Reading side-chain substitutions in a nanobody against a Shimia DUF6455 protein

Target, a DUF6455 domain-containing protein from Shimia (possibly one domain of it): MPDIAKMKRHASLVDTAAARLGIDLEEQALSGALRFDEISDAVLKCMSCTNPDDCAHWLSRNEPVAESPPVYCRNKSLMRRLKEVPA

Starting nanobody: EVQLQASGGGLVQAGGSLRLSCAASGSGFIVLGMAWYRQSPGKERELVAKSVIDLKFYADSVKGRFTISNDAAKNTVDLQMNSLKPEDTAVYYCNAEYLLEDGGGDVKGGVWGQGTQVTVSS

Folding the sequences together gives this model.
């Protein structure tokens, strides 16, 4: 069953992970590089992640812009694509 | 089945404000995102603002003037429109993406509300 609170948590994780990688989701969506249904899909894929607490820990550290997401990230190919396409 | 009801349009002087509201009704679904589009005569429908699971996106032409807000418990999205300009004159449409609670997990899109006319006089 869908869980609204879990959806909100994972939307936050997707957005924060993108920002850690130097990706502005709004710019990517408005430029056409990222469709809005891809954002919904990314959140739903993130909800099936087996390591959300590790991801949250990674995001809580005060570190410079990263090159790649954690290897377990269900959205790593999306993030790689967006990281290579300037908005 | 999902039904959308949009309201709040009207006539307003330039510099004025309006608040549009879009409510999703029905049962057995979870709304993932709701958006406002607008269409002026002779132009294609354009995105104004979108909320995707609390992520918010705005067209450049409305940033700083319009604010989208949502209440997931009520399945509503509002568009607060401030500092209105004559070029904001259009029919405004709301749109929703949703999941069926006991479906196959597929995102459903393409549900549109009726348009509401916004007219900004100079």

The site is mostly helical. The nanobody's CDR2 lies across target M7, K8, A11 and D15 and reaches L25, E26, A29, F36, I39, S40 and V43, with CDR1, CDR3 and framework residues around it. Numbering runs sequentially along each chain, without an antibody scheme. Nothing here is measured: all structures and effects on binding are model predictions.

The first candidate, F57H with Y58E, gets an unfavorable call for predicted binding. Binder F57 starts out against target L25, E26, A29, F36 and I39, while the backbone of its neighbor Y58 hydrogen bonds to target E26. The variant has no reliable pose. Histidine may be too polar for this greasy patch, or the new glutamate may repel E26.

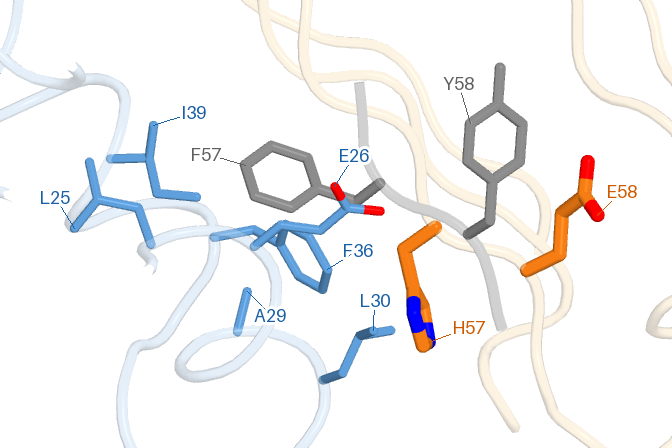
F57H and Y58E near target L25, E26, F36 and I39, with old side chains gray, new ones orange and target residues blue. Each close-up shows one of several predicted models, with close polar atoms joined by dashes; a bond that most other predictions lack is treated as absent in the text.

Put simply, I30Y with E101D makes the binder stick about as tightly as before in the model. In CDR1, tyrosine keeps isoleucine's contacts with target P2 and M7 and adds I4. In CDR3, position 101 loses its faint touch on target P2, while binder E97 picks up target D37. The extra contacts bring no net benefit, so the starting design stays.

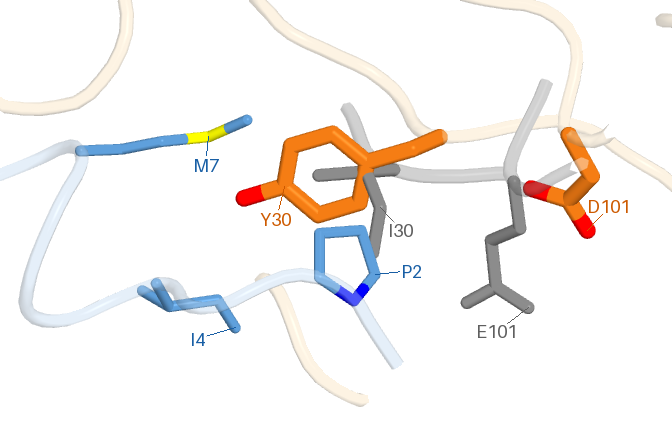
I30Y and E101D with target P2, I4 and M7.

Swapping in L55S is expected to leave a much weaker binder. The CDR2 leucine rests on target A11 and D15, and with serine the model cannot place the nanobody confidently. A small hydroxyl side chain probably leaves that stretch of helix uncovered.

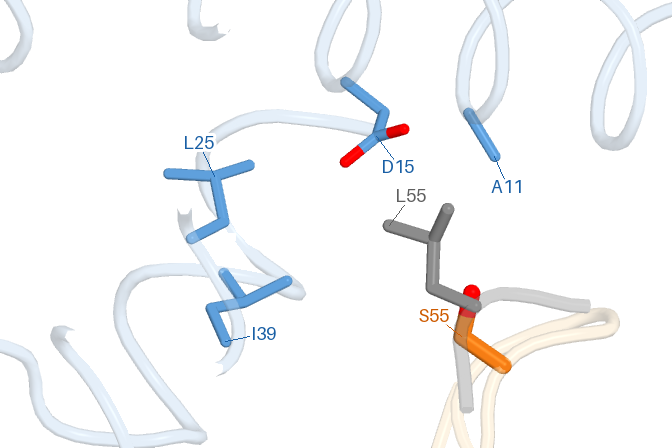
L55S beside target A11 and D15.

E97A, in CDR3, disfavors predicted binding. The glutamate hydrogen bonds to target S40, which alanine's methyl group cannot do. Losing that bond may be why no dependable pose emerges.

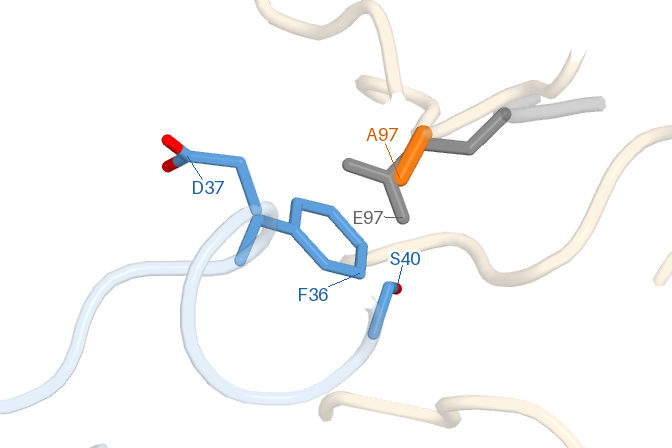
E97A near target F36, D37 and S40.

The F57N, Y58L variant is compared with the best design so far, and its modelled binding is far worse. Its pose is uncertain. Both substitutions could contribute, but asparagine, like histidine earlier, seems a poor replacement for a phenyl ring lying against target L25, F36 and I39.

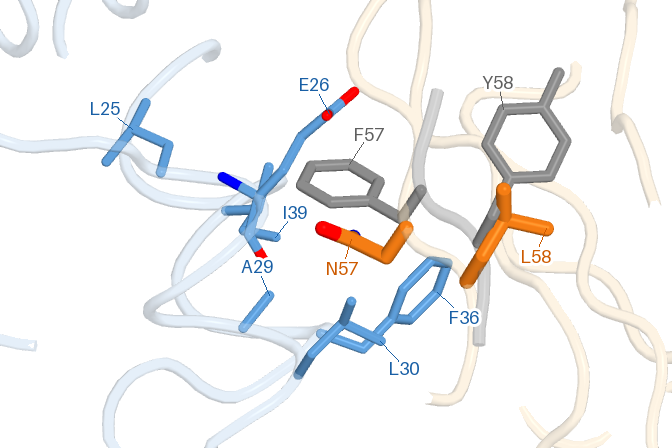
F57N and Y58L with target L25, E26, F36 and I39.

For D54S with L55H, the predicted effect on binding is unfavorable. Binder D54 lies against target K8, and L55 against A11 and D15, but the variant finds no convincing placement. It removes both a negative charge beside a lysine and an aliphatic contact, and either could matter.

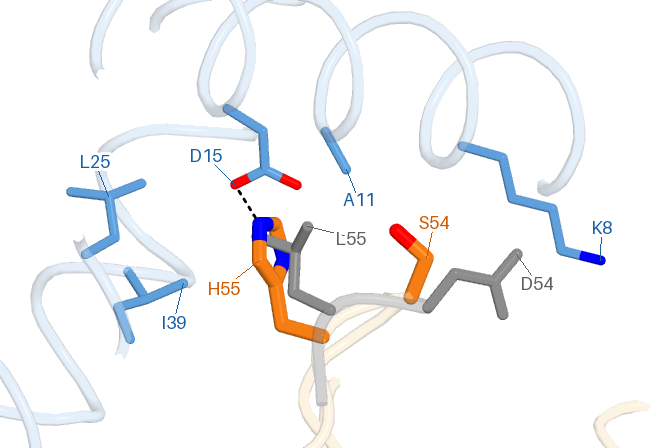
D54S and L55H near target K8, A11 and D15.

L55N with L99S makes the binder stick much less tightly, according to the model. Again the pose is unresolved. Binder L99, in CDR3, only grazes target P2 and L44, so I suspect position 55 more: asparagine is roughly leucine's size, but polar. The pairing leaves that unproven.

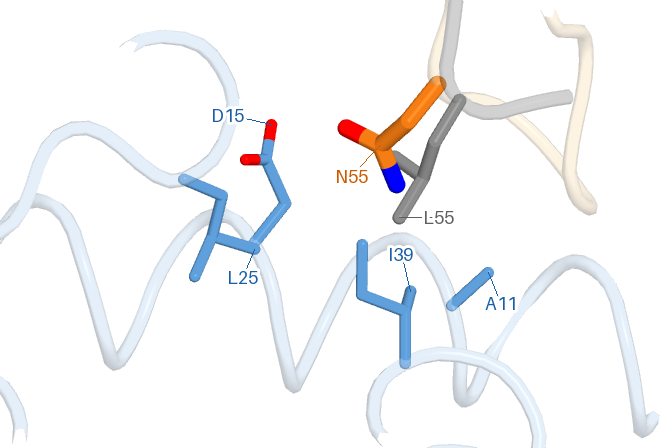
L55N, laid onto the earlier design's pose, near target A11 and D15.

Swapping in L32K should give a far weaker binder, by prediction. This CDR1 leucine sits against target M7, and the lysine variant has no trustworthy pose. Burying a charge beside methionine is a likely cost.

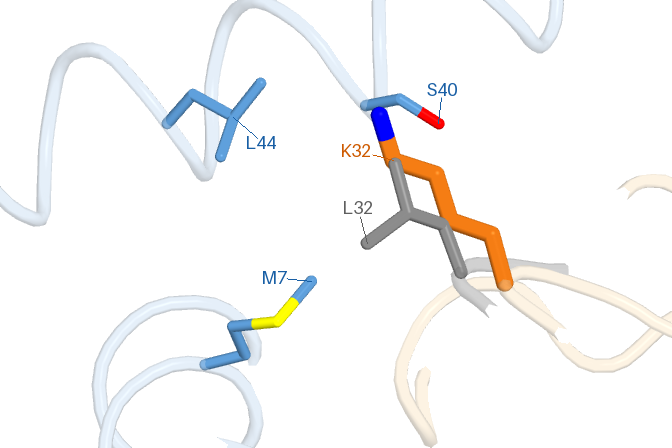
L32K among target M7, S40 and L44.

D54Y, within CDR2, is computed to disfavor binding. Aspartate's contact with target K8 gives way to an uncertain pose. As with serine here, the charge that complements the lysine is gone, and the ring may also be too bulky.

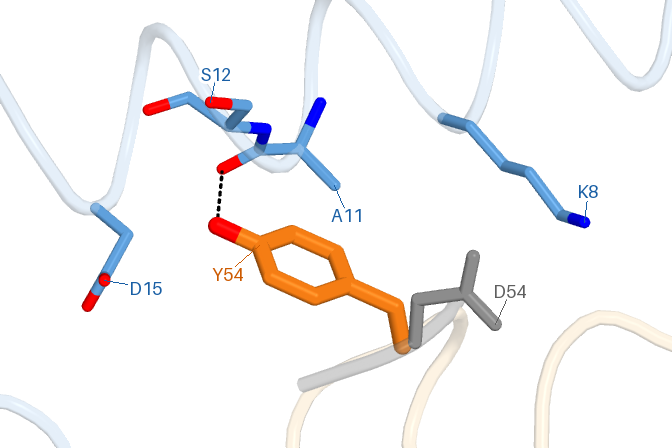
D54Y beside target K8, A11, S12 and D15.

Set against the best design so far, E97L with E101R is predicted to bind worse. The model cannot settle on a pose. Binder E101 hardly reaches target P2, whereas leucine at 97, like alanine, cannot hydrogen bond to target S40, making that the likelier cause.

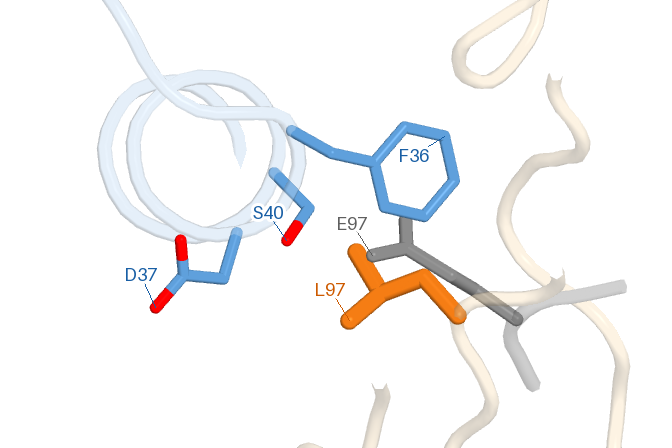
E97L near target F36, D37 and S40.

Y58S is evaluated next, and the computed call on binding is favorable. The hydrogen bond to target E26 survives, as it comes from the binder's backbone. The contacts do not explain the gain; perhaps serine suits the loop better. Y58S is carried forward in the best design so far.

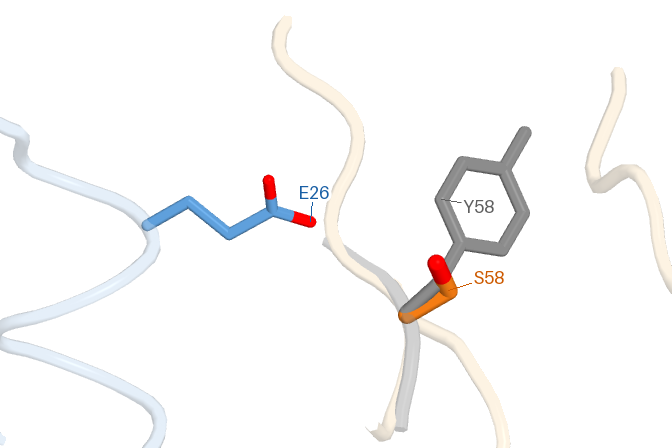
Y58S beside target E26.

On that background, E101D leaves the binder sticking about as well as before in the model. Neither acid holds a steady target contact, so shortening the side chain plausibly changes little. E101 stays.

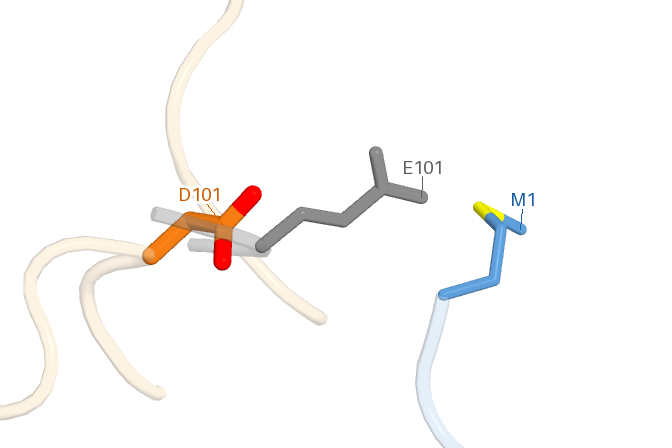
E101D near target M1.

Swapping in S58Y and E101K is expected to leave a weaker binder. The backbone bond from position 58 to target E26 persists, and the previously free position 101 just brushes target M1. Undoing the helpful serine substitution could account for the loss, so this says little about lysine.

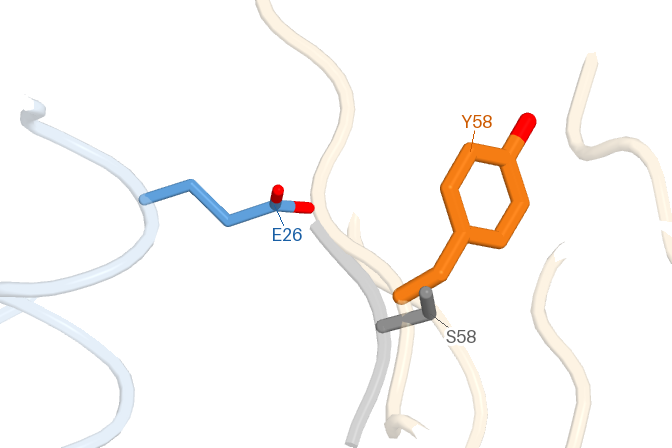
S58Y beside target E26.

I53N, in the middle of CDR2, disfavors modelled binding. Isoleucine touches target M7, K8, A11 and V43, while asparagine keeps only K8 and A11. Binder V52 also loses target S40, L55 loses A11, and S58 loses its bond to E26. New contacts from binder I30 to target I4 and M7, and from L32 to S40, do not compensate. The isoleucine appears to seat the whole loop.

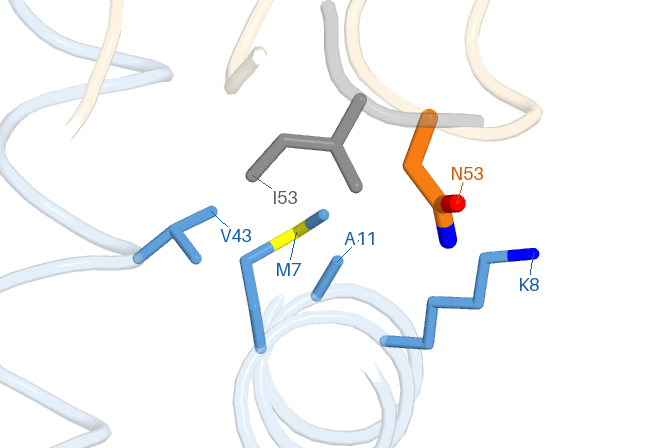
I53N with target M7, K8, A11 and V43.

The E101K, G105Y variant is compared with the best design so far, and its predicted binding is far better. In CDR3, glycine barely reaches target L44, whereas tyrosine lies against target M1 and P2. K101 has no steady contact. Elsewhere, binder I30 gains target M7, L32 gains L44, and K108 hydrogen bonds to the backbone of target D37. Aromatic packing on the target's N-terminus is an appealing explanation, but neither substitution is tested alone. Both are carried forward.

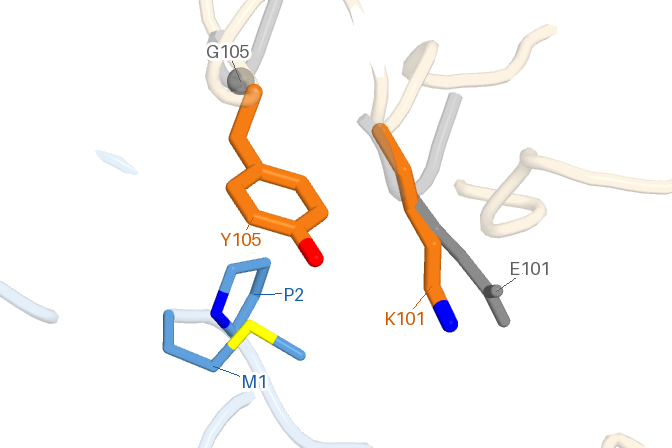
G105Y and E101K with target M1 and P2.

Put simply, K101D with D106E makes the binder stick far less tightly in the prediction. D101 now contacts target M1, while Y105 loses M1, I30 loses M7 and L32 loses L44. Position 106 makes no steady contact either way. The pair may rearrange CDR3, suggesting that residues off the interface can still influence it. Neither substitution is kept.

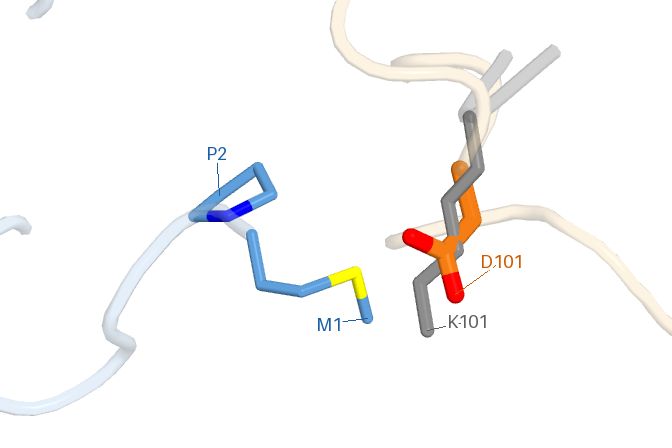
K101D near target M1 and P2.

The best design overall carries Y58S, E101K and G105Y, and is predicted to bind far better than the start, with a confidently modelled interface.

Final nanobody: EVQLQASGGGLVQAGGSLRLSCAASGSGFIVLGMAWYRQSPGKERELVAKSVIDLKFSADSVKGRFTISNDAAKNTVDLQMNSLKPEDTAVYYCNAEYLLKDGGYDVKGGVWGQGTQVTVSS

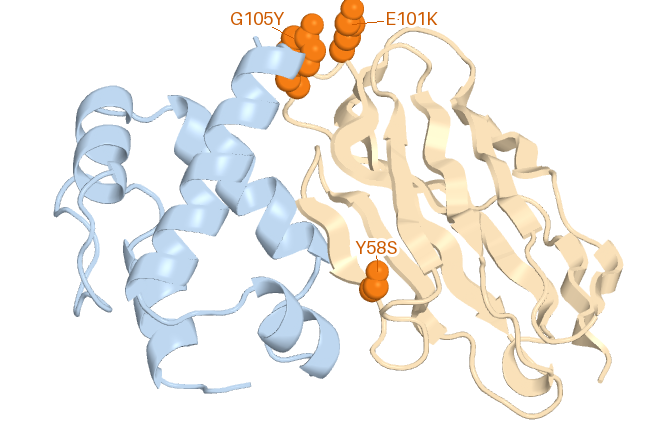
The final complex, with the target pale blue, the binder pale orange and side chains that differ from the start as orange spheres.

For this target, the predictions favor a hydrophobic CDR2 core: binder I53 on target M7 and V43, L55 on A11, and F57 on L25, F36 and I39. Binder L32 supports it, ending up against target S40 and L44. Around that core, they favor aspartate at 54 beside target K8, glutamate at 97 bonding to S40, and serine at 58, whose backbone holds E26. The final model also has salt bridges from binder K63 to target E26 and from K108 to D41, though neither position is varied. In CDR3, they favor tyrosine at 105 over target M1 and P2, together with lysine at 101. The changes to avoid are polar or charged replacements at 32, 53, 55 and probably 57, and nonpolar replacements at 97 or a bulky ring at 54.